# Minibinder swaps against a YokE-like PH domain

The target is a YokE-like PH domain-containing protein from Chloroflexota.

Target sequence: MGDYNRSTKEISFEQITPDVMQSINQYIEKYNLGDILKDVSQCIISTSEKIKKGLFGGAGPKLLVQTAILTNRWLILADRVDQNAIYIRTMQLSDITVEDYEKSSFYKMIPDTGLNISGMVTDASENGTFFLPLGKDAAGDKFKEAVIRLVQEAKK

Starting binder: SKKKKEELKKALKKFLEKLAKENKIKGKFDDLVKEIIELLDKFSDVATAAKKVIRLIHKDYPGVPISESFFKELTKILRKYIKIKK

Predicted complex (target, then binder):
Amino acid sequence: MGDYNRSTKEISFEQITPDVMQSINQYIEKYNLGDILKDVSQCIISTSEKIKKGLFGGAGPKLLVQTAILTNRWLILADRVDQNAIYIRTMQLSDITVEDYEKSSFYKMIPDTGLNISGMVTDASENGTFFLPLGKDAAGDKFKEAVIRLVQEAKK
Amino acid sequence: SKKKKEELKKALKKFLEKLAKENKIKGKFDDLVKEIIELLDKFSDVATAAKKVIRLIHKDYPGVPISESFFKELTKILRKYIKIKK
């Protein structure tokens, strides 16, 4: 049941496009987050493209382009769904738990690749759960392992 | 019954539209609702069913957080319609 082709590319911090960086900086100012972009460990672009299922398409959006910044203390996500406005999520690594989706109980029924994330994001009023889709490729695997490791380190 | 299944479809569509509005997502949910209904036909455990529905939502809309409030609302919808016995 893989409805999306997911792929991941590692980028440098300087390769993040200006409109994405502007959205991130506006969010940082709005929520008074300070210098959360310090000590960047890894940046990626993760792309999810809908697999065509005939002339009428299917459920869900056709394209998700996700820019992610991982620091020693923060995970910052900038999502663009079907060329709509950029949606920002930020979370302290100490405030979340993560699970490799391929090791979850749902993998056999609904195959996919990425991370299940649970916890508190900056602008939320309560805990929530969501998914970080990643390509089954070298950059996706590397980013997944880095998030897992840094979340564990943040809780020490 | 067919009537309860149609009521479930309407409730799920309304739930997804509320979730989408709060997260500023545009979409048509008829196909996702159909996919959810097909998955739910096999389950009598409401908590497991709710988790699977959340997974189907995250397949298409991964960045949308499902809060405890939305999880409770989903559970309430599913409890009304899921049979305990077959």

All structures and binding changes here are a model's predictions for each variant, not measurements.

## 1. R55Q+H58L+P65Y

Binder R55 salt-bridges target D112, H58 hydrogen-bonds to the target T129 backbone, and P65 only grazes the target. Under these swaps, predicted affinity goes down. Q55 hydrogen-bonds to target N116, L58 still lies against target F130 and F131, and Y65 bonds to the backbone around target G128. These gains may not repay the lost polar contacts. The starting binder remains the incumbent.

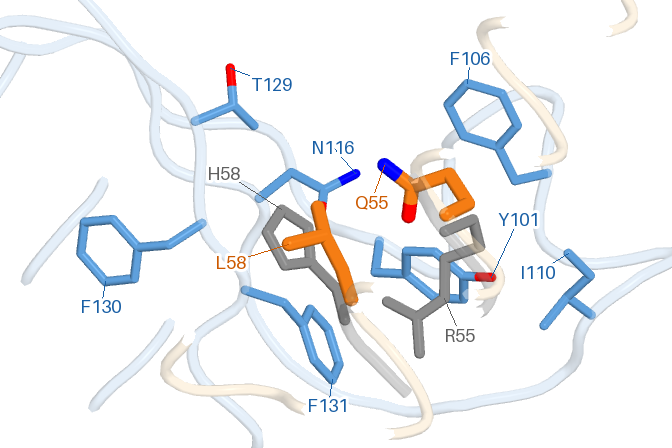
R55Q and H58L near target Y101, N116, T129 and F130, with old side chains gray, new ones orange and target residues blue. Each close-up shows one of several predicted models, with close polar atoms joined by dashes; the text counts only contacts that most of the models share.

## 2. E35M+K59Y+V64I

Binder E35 sits near the like-charged target D3, K59 salt-bridges D3, and V64 makes little contact. Given these swaps, predicted binding drops. M35 meets target F56, Y59 spreads across target Y4, F56, I110 and D112, and I64 stays marginal. The tyrosine may be too bulky, since binder R55 loses contact with target I110.

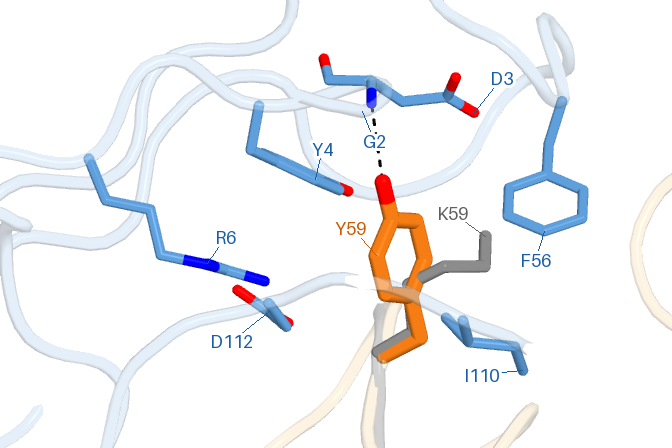
K59Y beside target D3, Y4, F56, I110 and D112.

## 3. K59R+P62I+I66H

Binder K59 pairs with target D3, P62 nestles against target L64, F131 and P133, and I66 bonds backbone to backbone with target T129. The computed verdict is strongly detrimental. The model cannot place this mutant reliably, so there are no contacts to explain the loss.

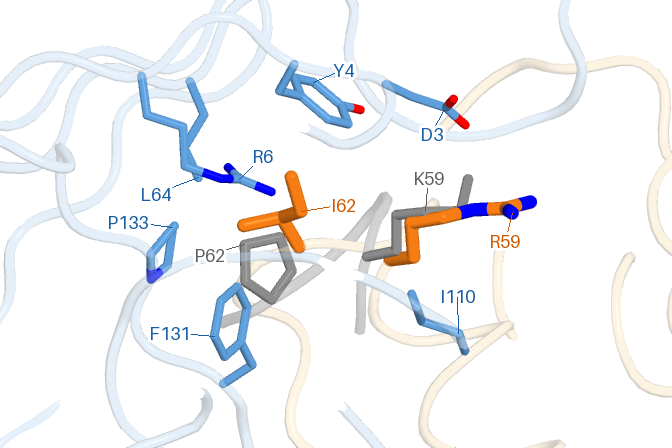
P62I and K59R, with target D3, L64, F131 and P133.

## 4. R55Q+H58L+D60K

Binder R55 and H58 bond to target D112 and T129, while D60 lies near the like-charged target D3. The predicted binding call is a large loss. Q55 and L58 give up those bonds. K60 salt-bridges target D3, but binder K59 loses its own links to target D3 and R6. One new charge pair apparently cannot offset so much disruption.

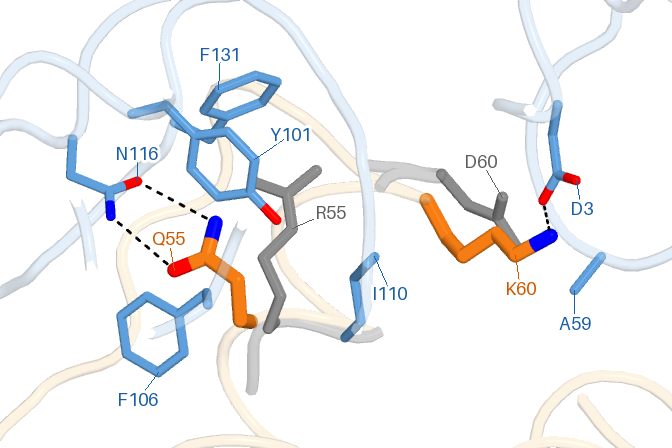
R55Q and D60K, with target D3, A59, Y101 and F106.

## 5. K52H

Binder K52, on helix 3, rests against target F106 and M109. Once the swap is made, the predicted interaction is strengthened. H52 touches only F106, so added contacts do not explain the gain. A compact, mostly neutral ring may suit this greasy patch better than a flexible, charged lysine. This mutant becomes the incumbent.

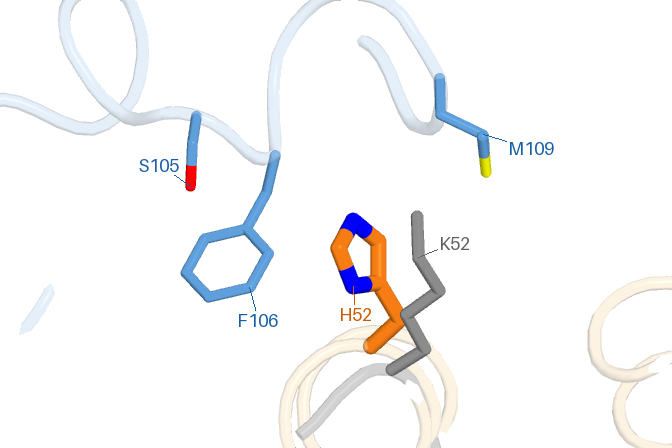
K52H next to target S105, F106 and M109.

## 6. P65T

Binder P65, in the loop after helix 3, brushes target T129 and F130. Under P65T, predicted affinity holds steady. T65 touches target G128 but makes no hydrogen bond to the target, which may be why little changes. The swap is not carried forward.

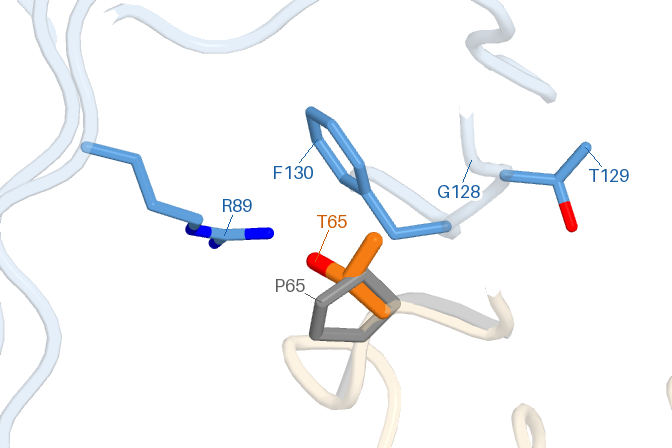
P65T near target R89, G128, T129 and F130.

## 7. H58N+Y61Q+S67Y

Binder H58 bonds to target T129, Y61 leans on target P61, and S67 touches target E126. Given these swaps, predicted binding drops sharply. N58 keeps only target F130, Q61 scarcely reaches the target's A59–P61 loop, and Y67 lies across target A124, E126 and G128. Losing two rings' worth of packing plausibly outweighs the new contacts.

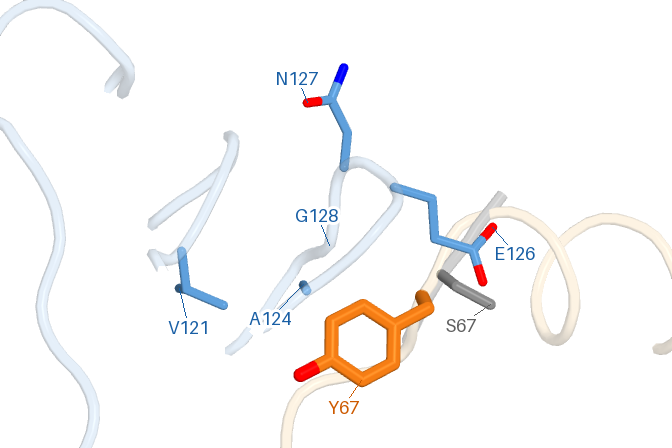
S67Y beside target A124, E126 and G128.

## 8. H52L+I66G+E68D

Binder H52 touches target F106, while I66 and E68 make backbone bonds to target T129 and N127. The computed verdict is inconsequential, and the incumbent stays. L52 still covers F106 and G66 keeps its bond, though D68 loses the N127 link. Binder position 66 seems to work through its backbone, which even glycine supplies.

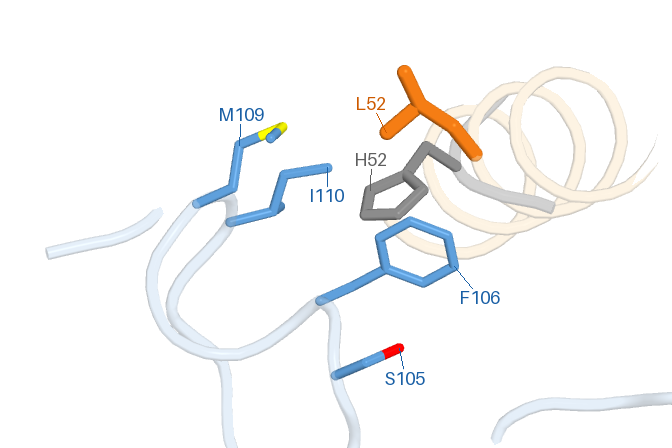
H52L against target F106, with M109 and I110 nearby.

## 9. K51Y+H52Q+P62E

Binder K51 and H52 both touch target F106, and P62 sits against target L64, F131 and P133. The predicted binding call is a large loss. No trustworthy binding arrangement emerges. Placing glutamate's charge in a nonpolar pocket could be costly, but its effect cannot be separated from the other swaps.

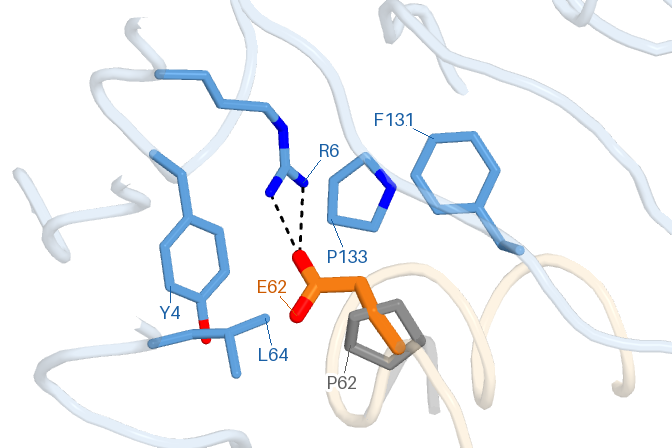
P62E, with target L64, F131 and P133.

## 10. H58N+K59V+D60K

At the end of helix 3, binder H58 bonds to target T129, K59 holds target R6 through its backbone, and D60 touches target G60. Once these swaps are made, the predicted interaction is strengthened. N58 and V59 keep those bonds, V59 also packs against target Y101, D112 and F131, and K60 salt-bridges target D3.

The likely benefit is a small hydrophobe beside the aromatic rings, with the positive charge moved one position along. H58N and D60K have each appeared in a losing mutant, so context seems to matter. All three swaps enter the incumbent.

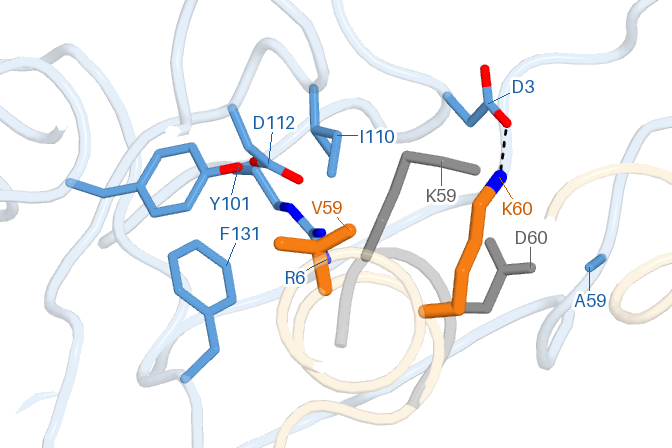
K59V and D60K among target D3, R6, Y101, D112 and F131.

## 11. R55L+G63T+S67H

Binder R55 now touches target F106 and N116, the G63 backbone bonds to target R89, and S67 hydrogen-bonds to target E126. Under these swaps, predicted affinity goes down. L55 meets target Y101, F106 and I110, T63 meets target L64 and D79, and H67 merely touches E126. The hydrogen bonds from binder positions 58, 63 and 67 disappear, probably costing more than the packing returns.

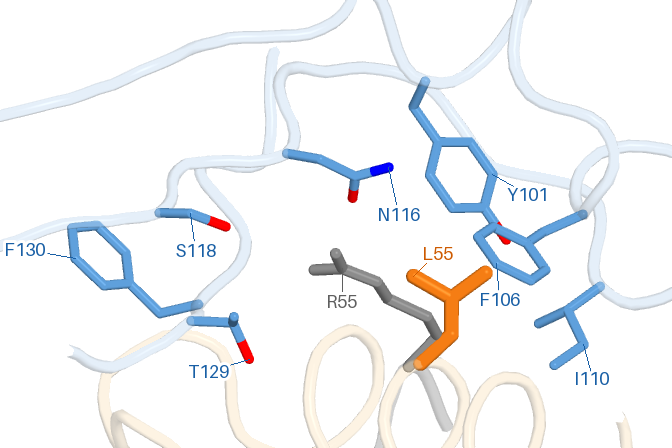
R55L near target Y101, F106, I110 and N116.

## 12. K24R+D31E+I66V

Binder K24 makes a backbone bond to target Y87, D31 touches target A59, and I66 bonds to target T129. Given these swaps, predicted binding stays level, and the incumbent stands. R24 drifts from Y87, while E31 and V66 keep their contacts. Such conservative changes probably leave the interface much as it was.

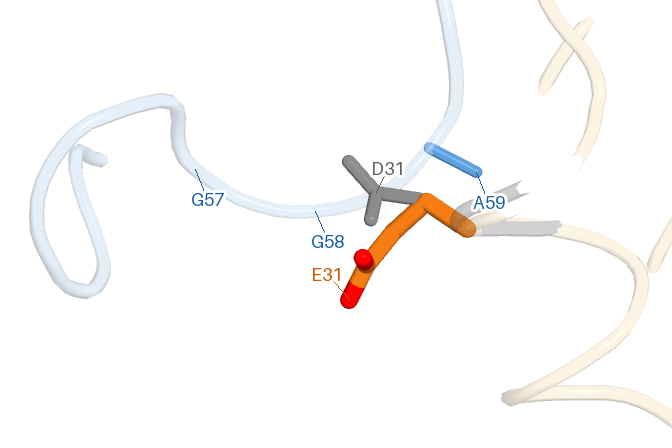
D31E beside target G57, G58 and A59.

## 13. K42H+G63H+P65T

Binder K42 touches target M109, G63 bonds to target R89, and P65 rests on target R89 and F130. The computed verdict is beneficial. H42 stays on M109, H63 reaches target P61, D79 and V81, and T65 hydrogen-bonds to R89 while touching target G128 and F130.

Histidine may fill space that glycine leaves empty while threonine takes over the R89 bond. P65T alone was neutral in an earlier incumbent, so the credit stays with the group. All three swaps are carried forward.

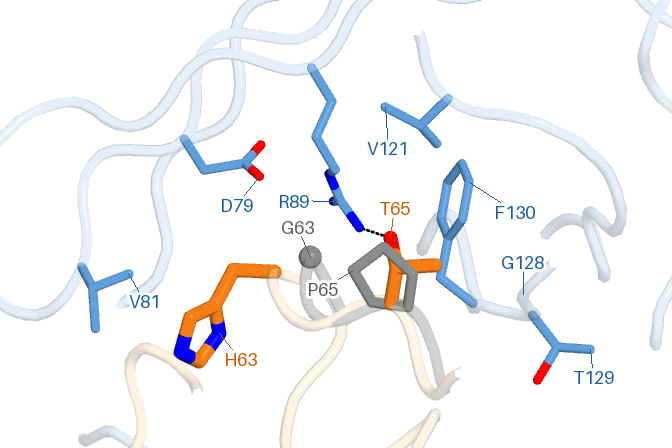
P65T and G63H, with target D79, V81, R89, G128 and F130.

## 14. D31S+P62I+E68K

Binder D31 touches target G58, P62 occupies the pocket at target L64, F131 and P133, and E68 makes a backbone bond to target N127. The predicted binding call is no change, so the incumbent stays. S31 shifts to target A59, K68 keeps the bond, and I62 retains L64 and P133. Another hydrophobe appears acceptable here, so mutant 3 may owe its loss to its other swaps or its different background.

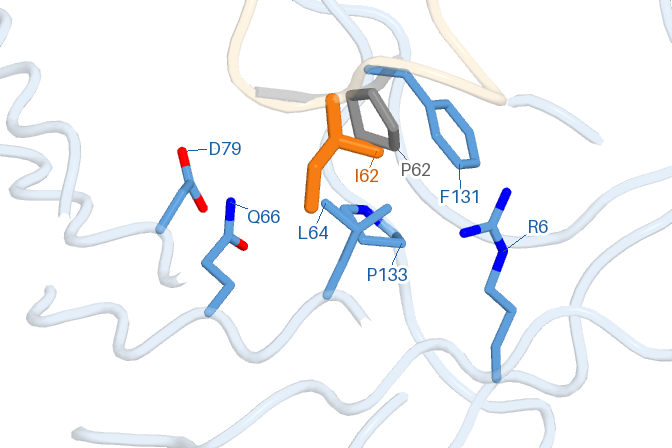
P62I near target L64, F131 and P133.

## 15. L32M+L39R+Y61Q

Binder L32 touches target A59, L39 touches target M109, and Y61 lies along the target's A59–P61 loop, bonding to its backbone. Once these swaps are made, the predicted interaction is undermined. R39 gains a bond to the M109 backbone, but M32 and Q61 hardly reach the loop. That loosened grip is the likely cost, echoing Y61Q in mutant 7.

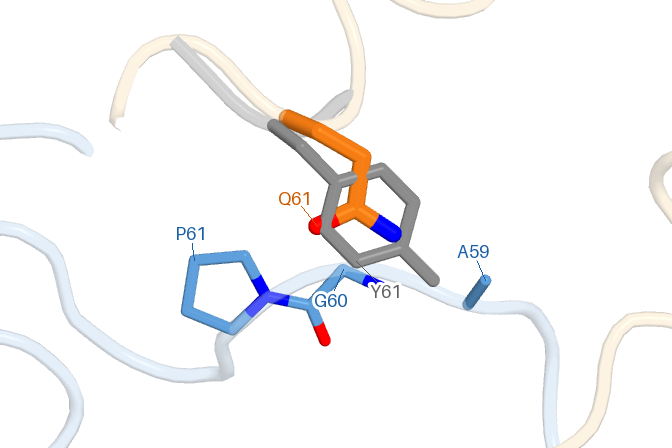
Y61Q beside target A59, G60 and P61.

## 16. H42N+I54A+R55A

Binder H42 touches target M109, I54 skims target T129, and R55 touches target F106 and N116. Under these swaps, predicted affinity holds steady, and the incumbent is kept. N42 stays on M109, A54 has no lasting contact, and A55 still reaches F106. The arginine, no longer salt-bridged in this incumbent, seems dispensable.

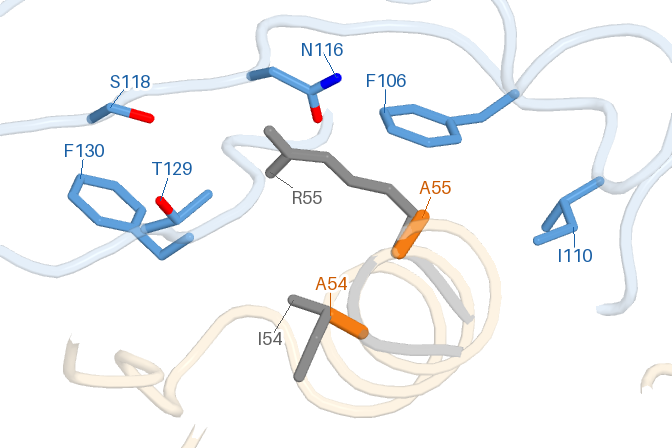
R55A and I54A, with target F106, N116 and T129.

## 17. I25A

Binder I25 sits in a loop without consistent target contact. Given I25A, predicted binding stays level. A25 is equally detached, which probably explains the result. The swap is not kept.

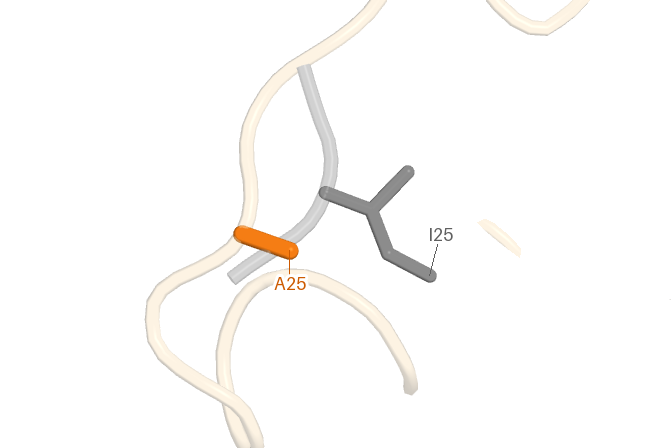
I25A, with no target residue close enough to be drawn.

## What this target wants

The best design is mutant 13, which carries K42H+K52H+H58N+K59V+D60K+G63H+P65T. It has a confidently modelled interface and is predicted to bind far better than the starting binder.

Final binder: SKKKKEELKKALKKFLEKLAKENKIKGKFDDLVKEIIELLDHFSDVATAAKHVIRLINVKYPHVTISESFFKELTKILRKYIKIKK

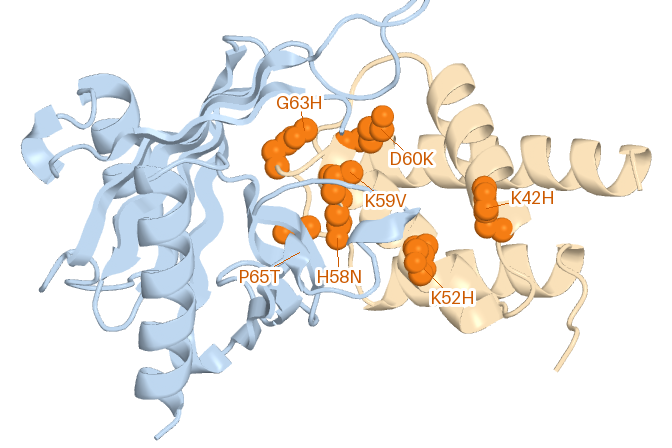
The final complex, with the target pale blue, the binder pale orange and side chains that differ from the start as orange spheres.

Binder helix 3 and the following loop carry most of the interface. At binder position 52, the predictions favor histidine against target F106, the only gain traced to a single swap, though leucine appears tolerated.

The other preferences come from combined swaps. The predictions favor a hydrogen-bonding side chain at binder 58 for target T129, a small hydrophobe at 59 for target Y101 and F131, and a positive charge at 60, alongside that hydrophobe, for target D3. In the binder's loop, they favor tyrosine at 61 along target A59–P61, a nonpolar residue at 62 for target L64 and P133, and histidine at 63 with threonine at 65 around target D79 and R89. Binder 66 and 68 contribute mainly backbone bonds, and serine suits 67 beside target E126.

Choices to avoid, each seen only in combinations predicted to bind worse, include glutamine or leucine at binder 55, leucine at 58, tyrosine or arginine at 59, glutamine at 61, glutamate at 62 and bulky rings at 67.